# A helical minibinder against a GIY-YIG domain-containing protein

We began with a 67-residue minibinder that rested its first and third helices against a GIY-YIG domain-containing protein. Every structure and binding effect here came from computation, and none from measurement.

The target: MKGSYCLIMKLKNNSKIKVGKLGKLNFEKGYYVYVGSALNSLESRVKRHLSSNKKLHWHIDYFLMYAKILEIIAAISNKRIECEIAKYLNNYAVSIENFGSSDCNCPSHLFYFKNFEKAKTCVKNAFKNLGKKSFSMRHYIDF

The starting binder: MSKEIKKLAFMFAAEINEEELEGLSDSEIESKAKEFFKKHGAKPSEFTKEVFKLIMAFIKGFEKFNQ

From helix 1, binder Phe10 lay against target Phe135, His139, Tyr140 and Phe143. From helix 3, binder Phe62 and Phe65 also met target Phe135, while binder Asn66 hydrogen-bonded to target Ser134. A script chose the changes, and each mutant was built on the best design so far, which I will call the template.

## Around target Phe135 and Phe143

The first mutant was p.Phe10Ser/p.Phe58Tyr. Binder Phe10 sat among the target's rings, and Phe58 touched target Phe143. Against the template, predicted binding gave a large advantage to the template. The mutant had no reliable pose. Serine probably could not cover that aromatic surface, although the two changes were not separated.

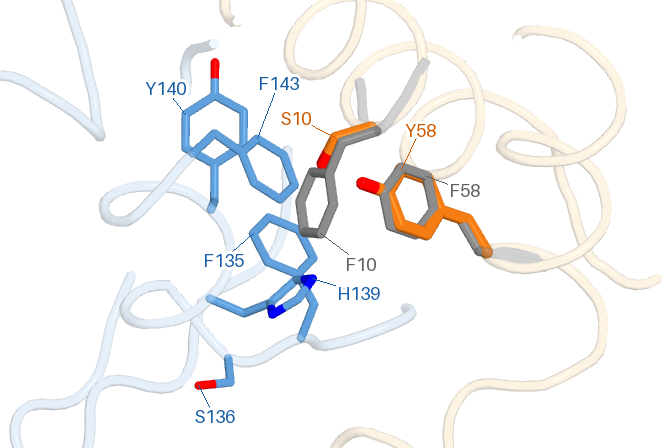
p.Phe10Ser/p.Phe58Tyr laid onto the template's pose, with old side chains gray, new ones orange, and target residues, including Phe135, His139 and Phe143, blue. Only one of the repeated predictions is pictured each time, with dashes for its possible hydrogen bonds; the text follows the consensus of the predictions, so the two can differ.

Next came p.Phe62Val, at a ring that contacted target Lys133 and Phe135. Introducing it sharply decreased the binder's predicted affinity, and the pose became uncertain. This change came alone, so the loss belonged to position 62. A short, branched valine presumably could not reproduce the fit of a flat ring.

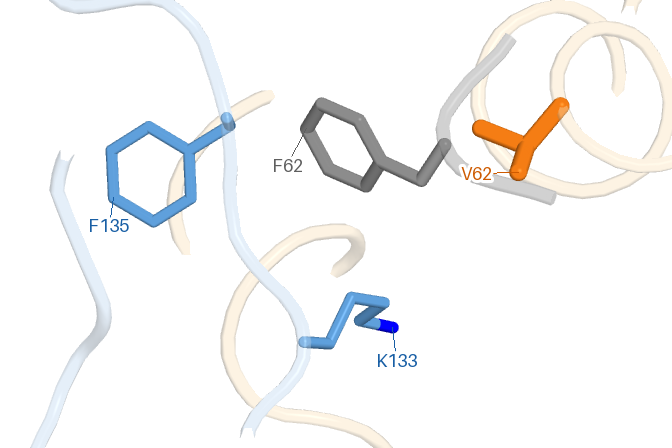
p.Phe62Val overlaid on the template's pose, beside target Lys133 and Phe135.

In p.Lys3Met/p.Phe58Trp, the original lysine only grazed target Phe143, while the phenylalanine leaned on it. Modeling suggested that the binder lost much of its affinity. No dependable pose emerged. Tryptophan may have been too bulky here, but the methionine could also have contributed.

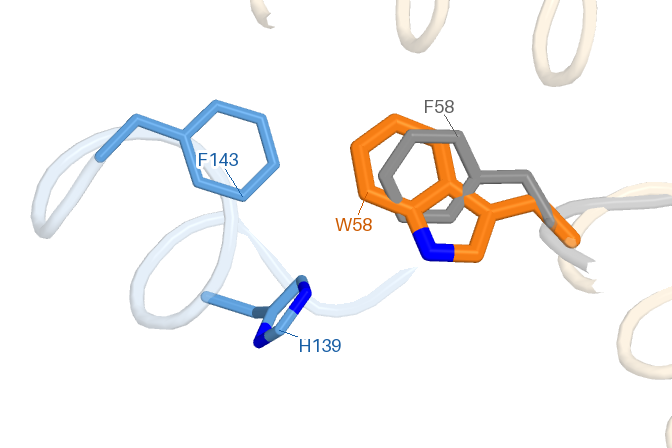
p.Phe58Trp overlaid on the template's pose, near target His139 and Phe143.

## The flanks at target Tyr140, His139 and Lys133

Now consider p.Lys7Arg/p.Phe58Leu/p.Gly61Glu. Binder Lys7 touched target Tyr140 and sat near the like-charged target Lys47, Phe58 met target Phe143, and Gly61 had no steady partner. In predicted binding, the advantage went to the mutant, which became the template.

Arg7 kept the Tyr140 contact without the close approach to Lys47, Leu58 made no steady contact, and Glu61 reached target His139. Binder Ala14 also gained target Ile76, while Phe62 left target Lys133. Less charge repulsion and a side chain where glycine had none were both plausible benefits, but no single change could take the credit.

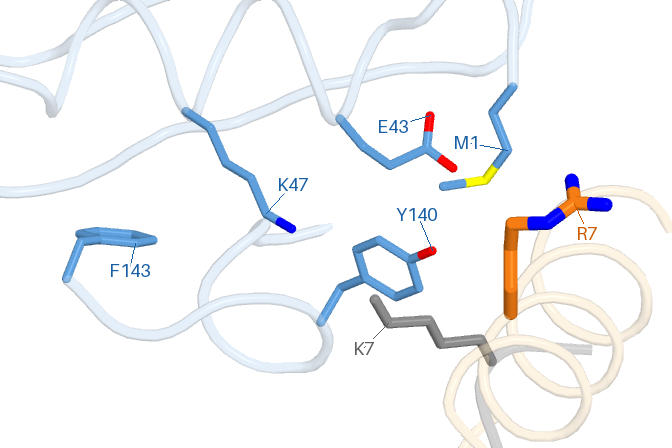
p.Lys7Arg with target Glu43, Lys47, Tyr140 and Phe143.

With p.Ile16Gln/p.Glu61Leu, we changed an isoleucine whose backbone hydrogen-bonded to target Lys133, and the glutamate beside target His139. Introducing the pair greatly decreased predicted affinity, leaving no trustworthy pose. Glutamine could offer the same backbone bond, so I would suspect either disturbed packing within the binder or the loss of histidine's polar neighbor.

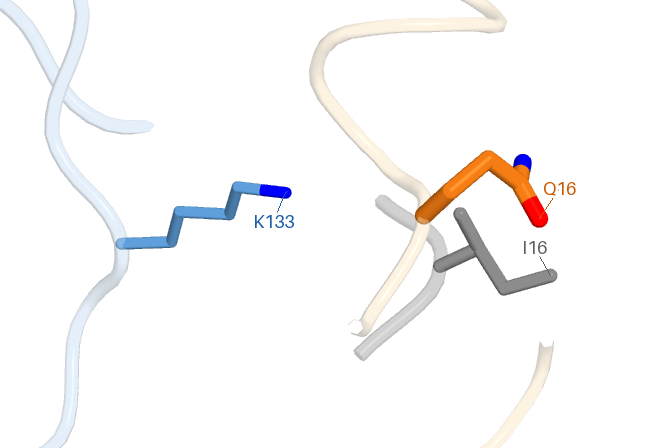
p.Ile16Gln beside target Lys133.

The mutant p.Arg7Phe/p.Glu15Phe/p.Phe65Gly altered both helices. Binder Arg7 touched target Tyr140, and Glu15 touched target Ile76. Phe65 nestled among target Ile73, Lys124, Ser134, Phe135 and Ser136, with a backbone hydrogen bond to Lys124. Modeling suggested a large loss of affinity, and the binder could not be placed with confidence. Glycine would empty that niche and could loosen the helix, making it my leading suspect.

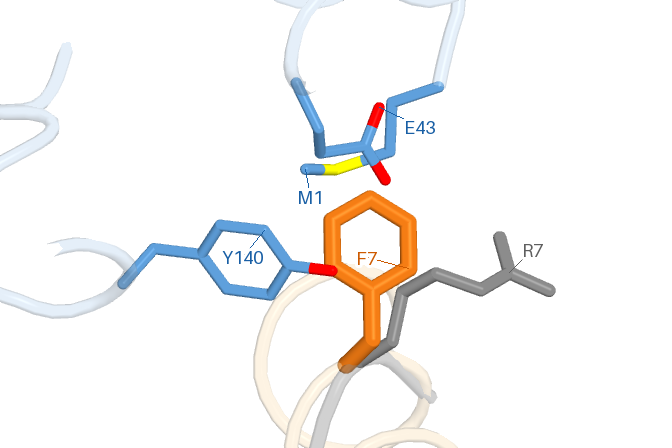
p.Arg7Phe overlaid on the template's pose, near target Met1, Glu43 and Tyr140.

Then came p.Ala14Val/p.Asn66Leu. The alanine lay against target Ile76 and Phe135, and the asparagine touched target Lys133 and had hydrogen-bonded to Ser134. Predicted binding strongly favored the template. The mutant's pose was unresolved. Leucine's side chain cannot form hydrogen bonds, and valine may have crowded a spot suited to a methyl group.

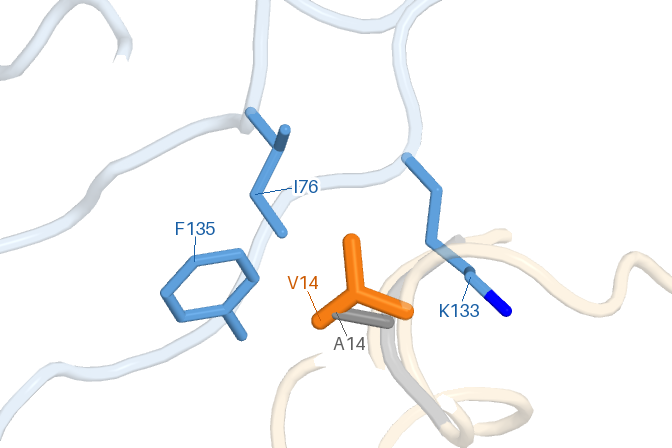
p.Ala14Val overlaid on the template's pose, with target Ile76, Lys133 and Phe135.

In p.Arg7Lys/p.Glu61Met, we revisited the residues touching target Tyr140 and His139. Introducing these changes decreased predicted affinity. Neither new side chain held a steady contact. Binder Phe62 regained target Lys133, but Phe10 lost target His139, Ala14 lost Phe135, and Glu15 lost Ile76. Arginine and glutamate therefore seemed to help seat helix 1, though their shares could not be told apart.

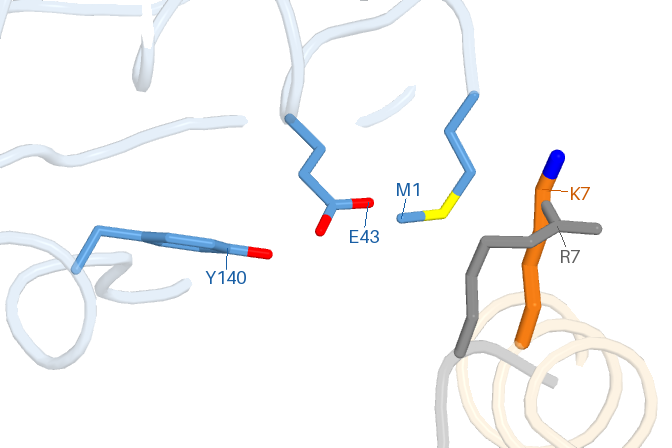
p.Arg7Lys near target Met1, Glu43 and Tyr140.

Next was p.Lys3Glu/p.Glu61Thr/p.Phe65Met. Binder Lys3 now sat near target Lys47, Glu61 met target His139, and Phe65 filled its niche by target Ile73. Modeling suggested that the binder lost affinity heavily, with no convincing pose. Any benefit from reversing the charge near Lys47 was perhaps outweighed by threonine's short reach or methionine's lack of a rigid ring.

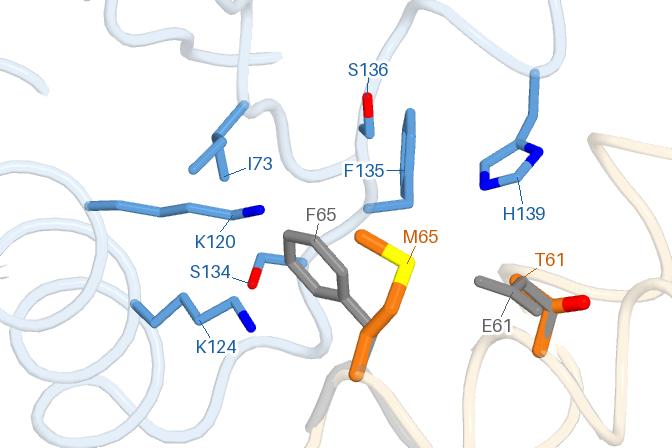
p.Phe65Met/p.Glu61Thr overlaid on the template's pose, with target Ile73, Lys124, Phe135 and His139.

The pair p.Arg7Tyr/p.Phe65Asn replaced the arginine on target Tyr140 and the ring between target Ile73 and Phe135. In predicted binding, the template came out far ahead. The mutant's placement was doubtful. A small polar amide would be a poor match for those greasy neighbors, although Tyr7 may have added to the cost.

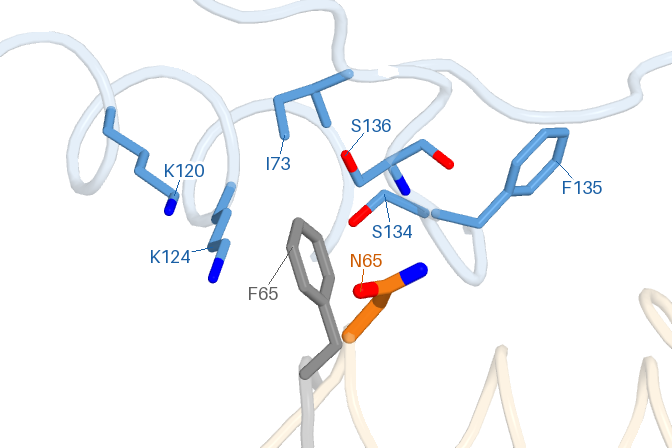
p.Phe65Asn among target Ile73, Lys124, Ser134 and Phe135.

With p.Arg7Val/p.Glu15Phe, the changes fell on the contacts with target Tyr140 and Ile76. Introducing them decreased the binder's predicted affinity. Val7 still touched Tyr140, but Phe15 found no steady partner. Binder Phe10 also lost target Met1, and Ala13 lost its backbone bond to target Lys133. Adding hydrophobic surface apparently achieved little when that surface did not meet the target.

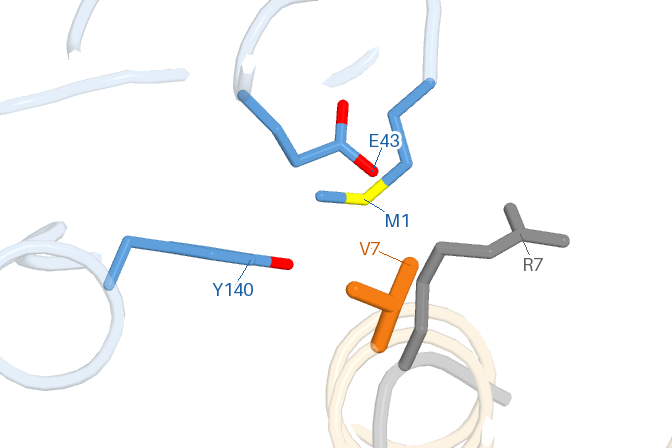
p.Arg7Val near target Met1, Glu43 and Tyr140.

## The aromatic center

We returned to the central rings with p.Phe10Asp/p.Phe62Leu. Binder Phe10 contacted target Met1, Phe135, His139 and Tyr140, and Phe62 contacted target Phe135. Modeling suggested a steep loss of affinity, and no pose was credible. Burying aspartate among rings would probably be costly, because a charge must shed its water, and leucine lacked the flat face of Phe62.

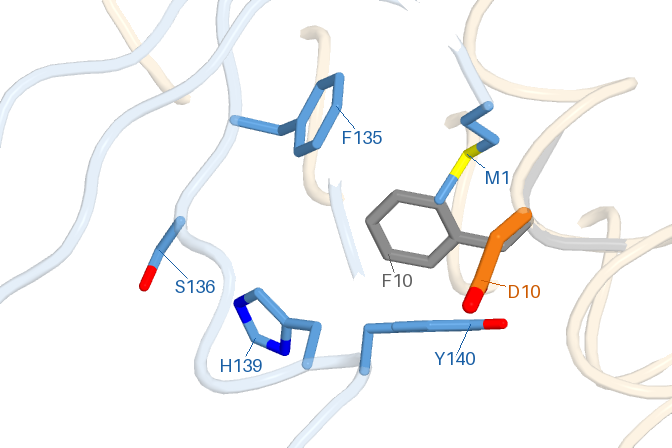
p.Phe10Asp overlaid on the template's pose, among target Met1, Phe135, His139 and Tyr140.

In p.Phe10Met/p.Ala14Val, both original residues lay on target Phe135, the alanine also touching Ile76. Predicted binding gave the template a wide advantage. The mutant did not settle into a clear pose. Both replacements were hydrophobic, which suggested that shape mattered too. Val14 had now appeared in two such mutants, but never alone.

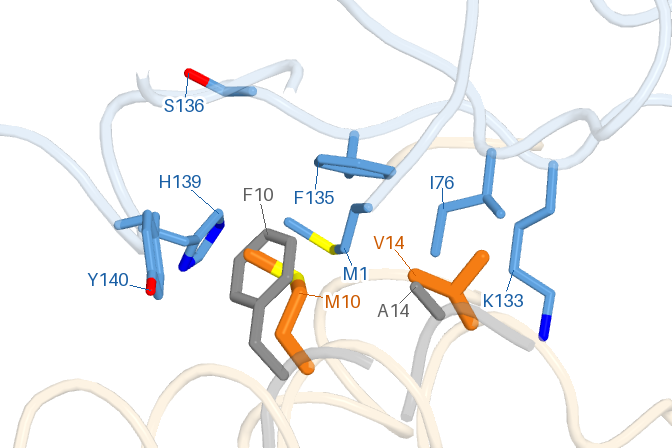
p.Phe10Met/p.Ala14Val with target Ile76, Phe135, His139 and Tyr140.

The mutant p.Phe62Trp/p.Phe65Tyr exchanged both helix 3 rings on target Phe135 for other aromatics. Introducing the pair cut predicted affinity severely and left the pose in doubt. There may have been too little room for tryptophan's second ring or tyrosine's hydroxyl.

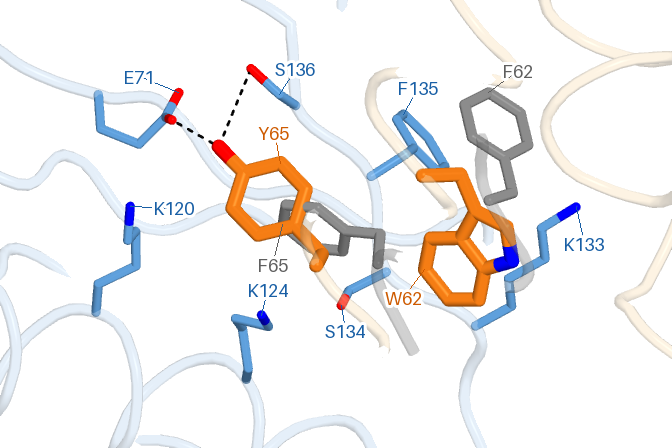
p.Phe65Tyr/p.Phe62Trp near target Lys124, Lys133 and Phe135.

Then we had p.Ile16Leu/p.Phe62Tyr, at the backbone bond to target Lys133 and the ring contact with target Phe135. Modeling suggested that the binder lost a great deal of affinity, again without a reliable pose. Leu16 could have contributed, but smaller and larger replacements at position 62 had now fared alike, consistent with a close fit for phenylalanine.

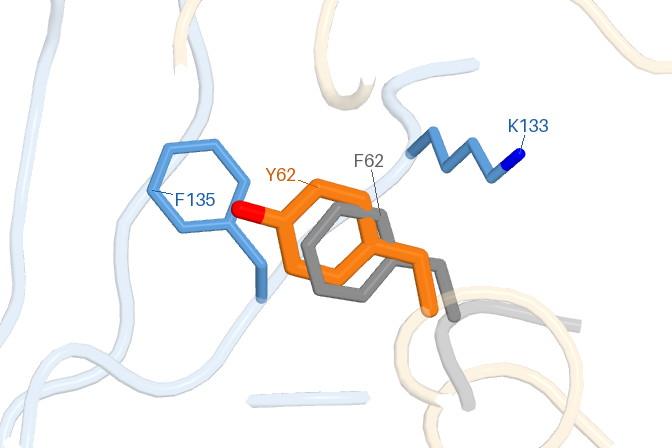
p.Phe62Tyr beside target Lys133 and Phe135.

## Where helix 1 meets the loop

The change p.Glu20Lys fell on a binder loop residue with no steady target contact. In predicted binding, the template held a large advantage. The mutant had no secure pose, and the contacts did not explain why.

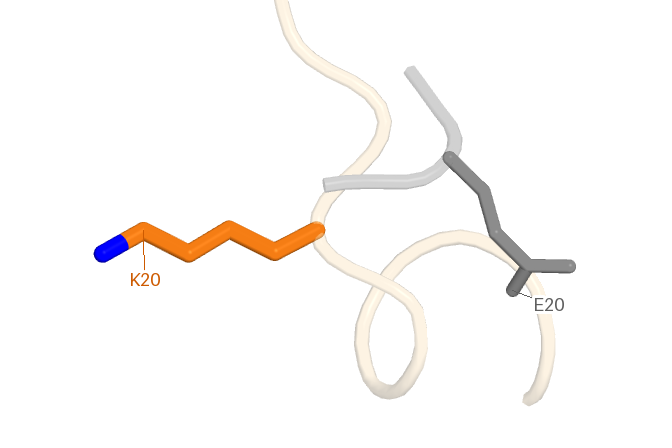
p.Glu20Lys overlaid on the template's pose, with no target residue close enough to be drawn.

In p.Glu18Ser/p.Glu20Lys, that change was joined by another at a glutamate that likewise lacked a steady partner. Introducing both increased predicted affinity, and this mutant became the template.

Ser18 touched target Ile76, and Lys20 lay against target Lys133. Binder Lys3 moved away from target Lys47 and onto Phe143. Arg7 hydrogen-bonded to the Phe143 backbone, though it drew near Lys47. Meanwhile, binder Ala13 lost its bond to Lys133, and Ala14 left Ile76.

So, with Lys20 present, Ser18 reversed the result. Perhaps a small, uncharged residue beside Ile76 let the binder settle differently. Ser18 was never tried alone, so whether Lys20 helped remained open.

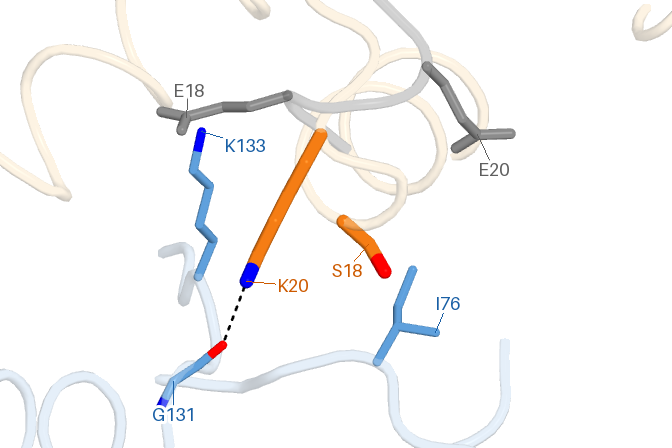
p.Glu20Lys/p.Glu18Ser with the old binder laid onto the new pose, near target Ile76, Gly131 and Lys133.

## The rim at target Phe143 and Met1

In p.Lys3Gln/p.Lys6Glu/p.Leu58Tyr, both lysines rested on target Phe143, and the leucine just brushed target His139. Modeling suggested that the binder lost affinity.

Gln3 kept Phe143 and Tyr58 contacted His139, but Glu6 had no steady partner. Binder Arg7 formed a salt bridge with target Glu43 while losing Tyr140 and its bond to Phe143, and Phe10 also lost Phe143. I would infer that the new contacts did not repay the looser hold on that residue. Since Phe143 ends the target chain, its carboxylate may also have disfavored Glu6.

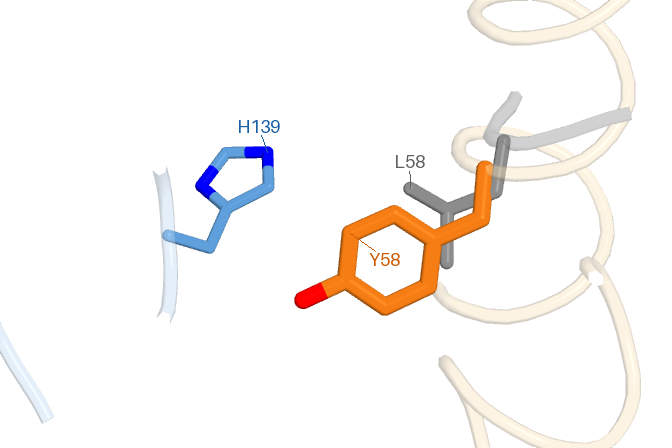
p.Leu58Tyr beside target His139.

The change p.Met11Arg replaced a side chain lying against target Met1. Predicted binding favored the mutant, which became the template. Arg11 kept that contact, binder Leu54 gained target Phe143, and Arg7 was no longer close to target Lys47. This lone change earned the credit, though it may have acted indirectly. Arginine's long stem could still pack while its charged tip stayed in water, perhaps allowing a better seating.

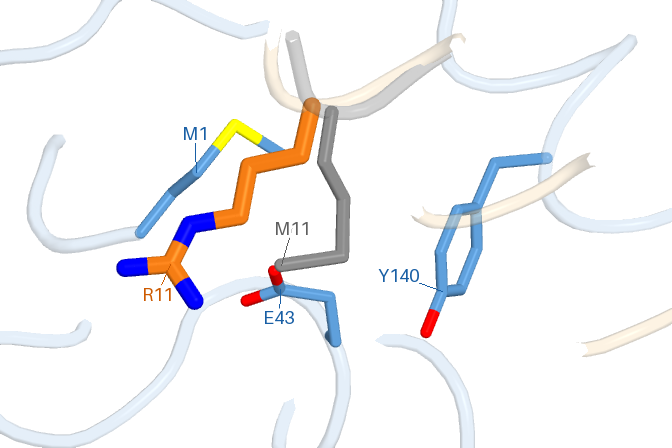
p.Met11Arg with target Met1, Glu43 and Tyr140.

## The interface as a whole

That last template was the best design overall, carrying p.Lys7Arg/p.Met11Arg/p.Glu18Ser/p.Glu20Lys/p.Phe58Leu/p.Gly61Glu. It was predicted to bind far better than the starting design, and its interface was modeled with confidence.

Its sequence: MSKEIKRLAFRFAAEINSEKLEGLSDSEIESKAKEFFKKHGAKPSEFTKEVFKLIMALIKEFEKFNQ

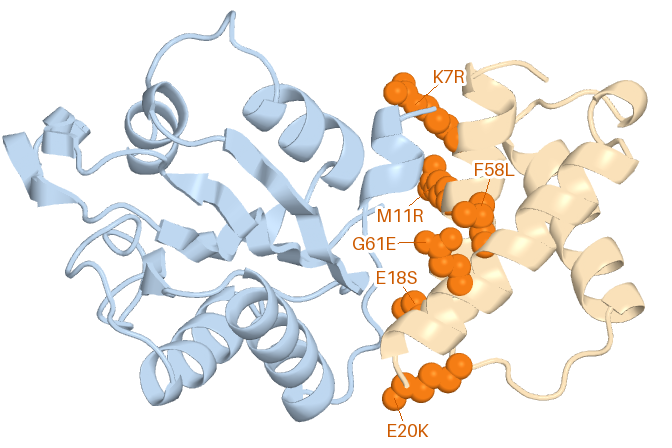
The final complex, with the target pale blue, the binder pale orange, and side chains that differ from the start as orange spheres.

So what did this target want? The predictions favored phenylalanines at binder positions 10, 62 and 65, gathered around target Phe135. Phe10 extended over target Met1, Met137, His139, Tyr140 and Phe143, and Phe65 filled the niche by target Ile73 and Lys124. Beside them, the favored design kept a small Ala14, Ile16, and an Asn66 hydrogen-bonded to the backbone of target Ser134.

Around that center, the predictions favored mostly polar side chains that could also pack. Binder Lys3, Lys6 and Arg7 held target Phe143, Arg11 met target Met1, and Glu61 hydrogen-bonded to target His139, with Leu58 alongside. Glu15 and a small Ser18 lay on target Ile76. In the binder's loop, Lys20 bonded to the backbone of target Gly131, and Glu22 formed a salt bridge with target Lys133.

The predictions argued against resizing the central rings or making them polar, against hydrophobic swaps at binder positions 7, 15 and 61, and against Lys20 while Glu18 remained. Most of these warnings came from combined changes, and the clearest evidence for a single ring was at Phe62. The computed preference was for a closely fitted aromatic center, bordered by polar side chains that reached the target.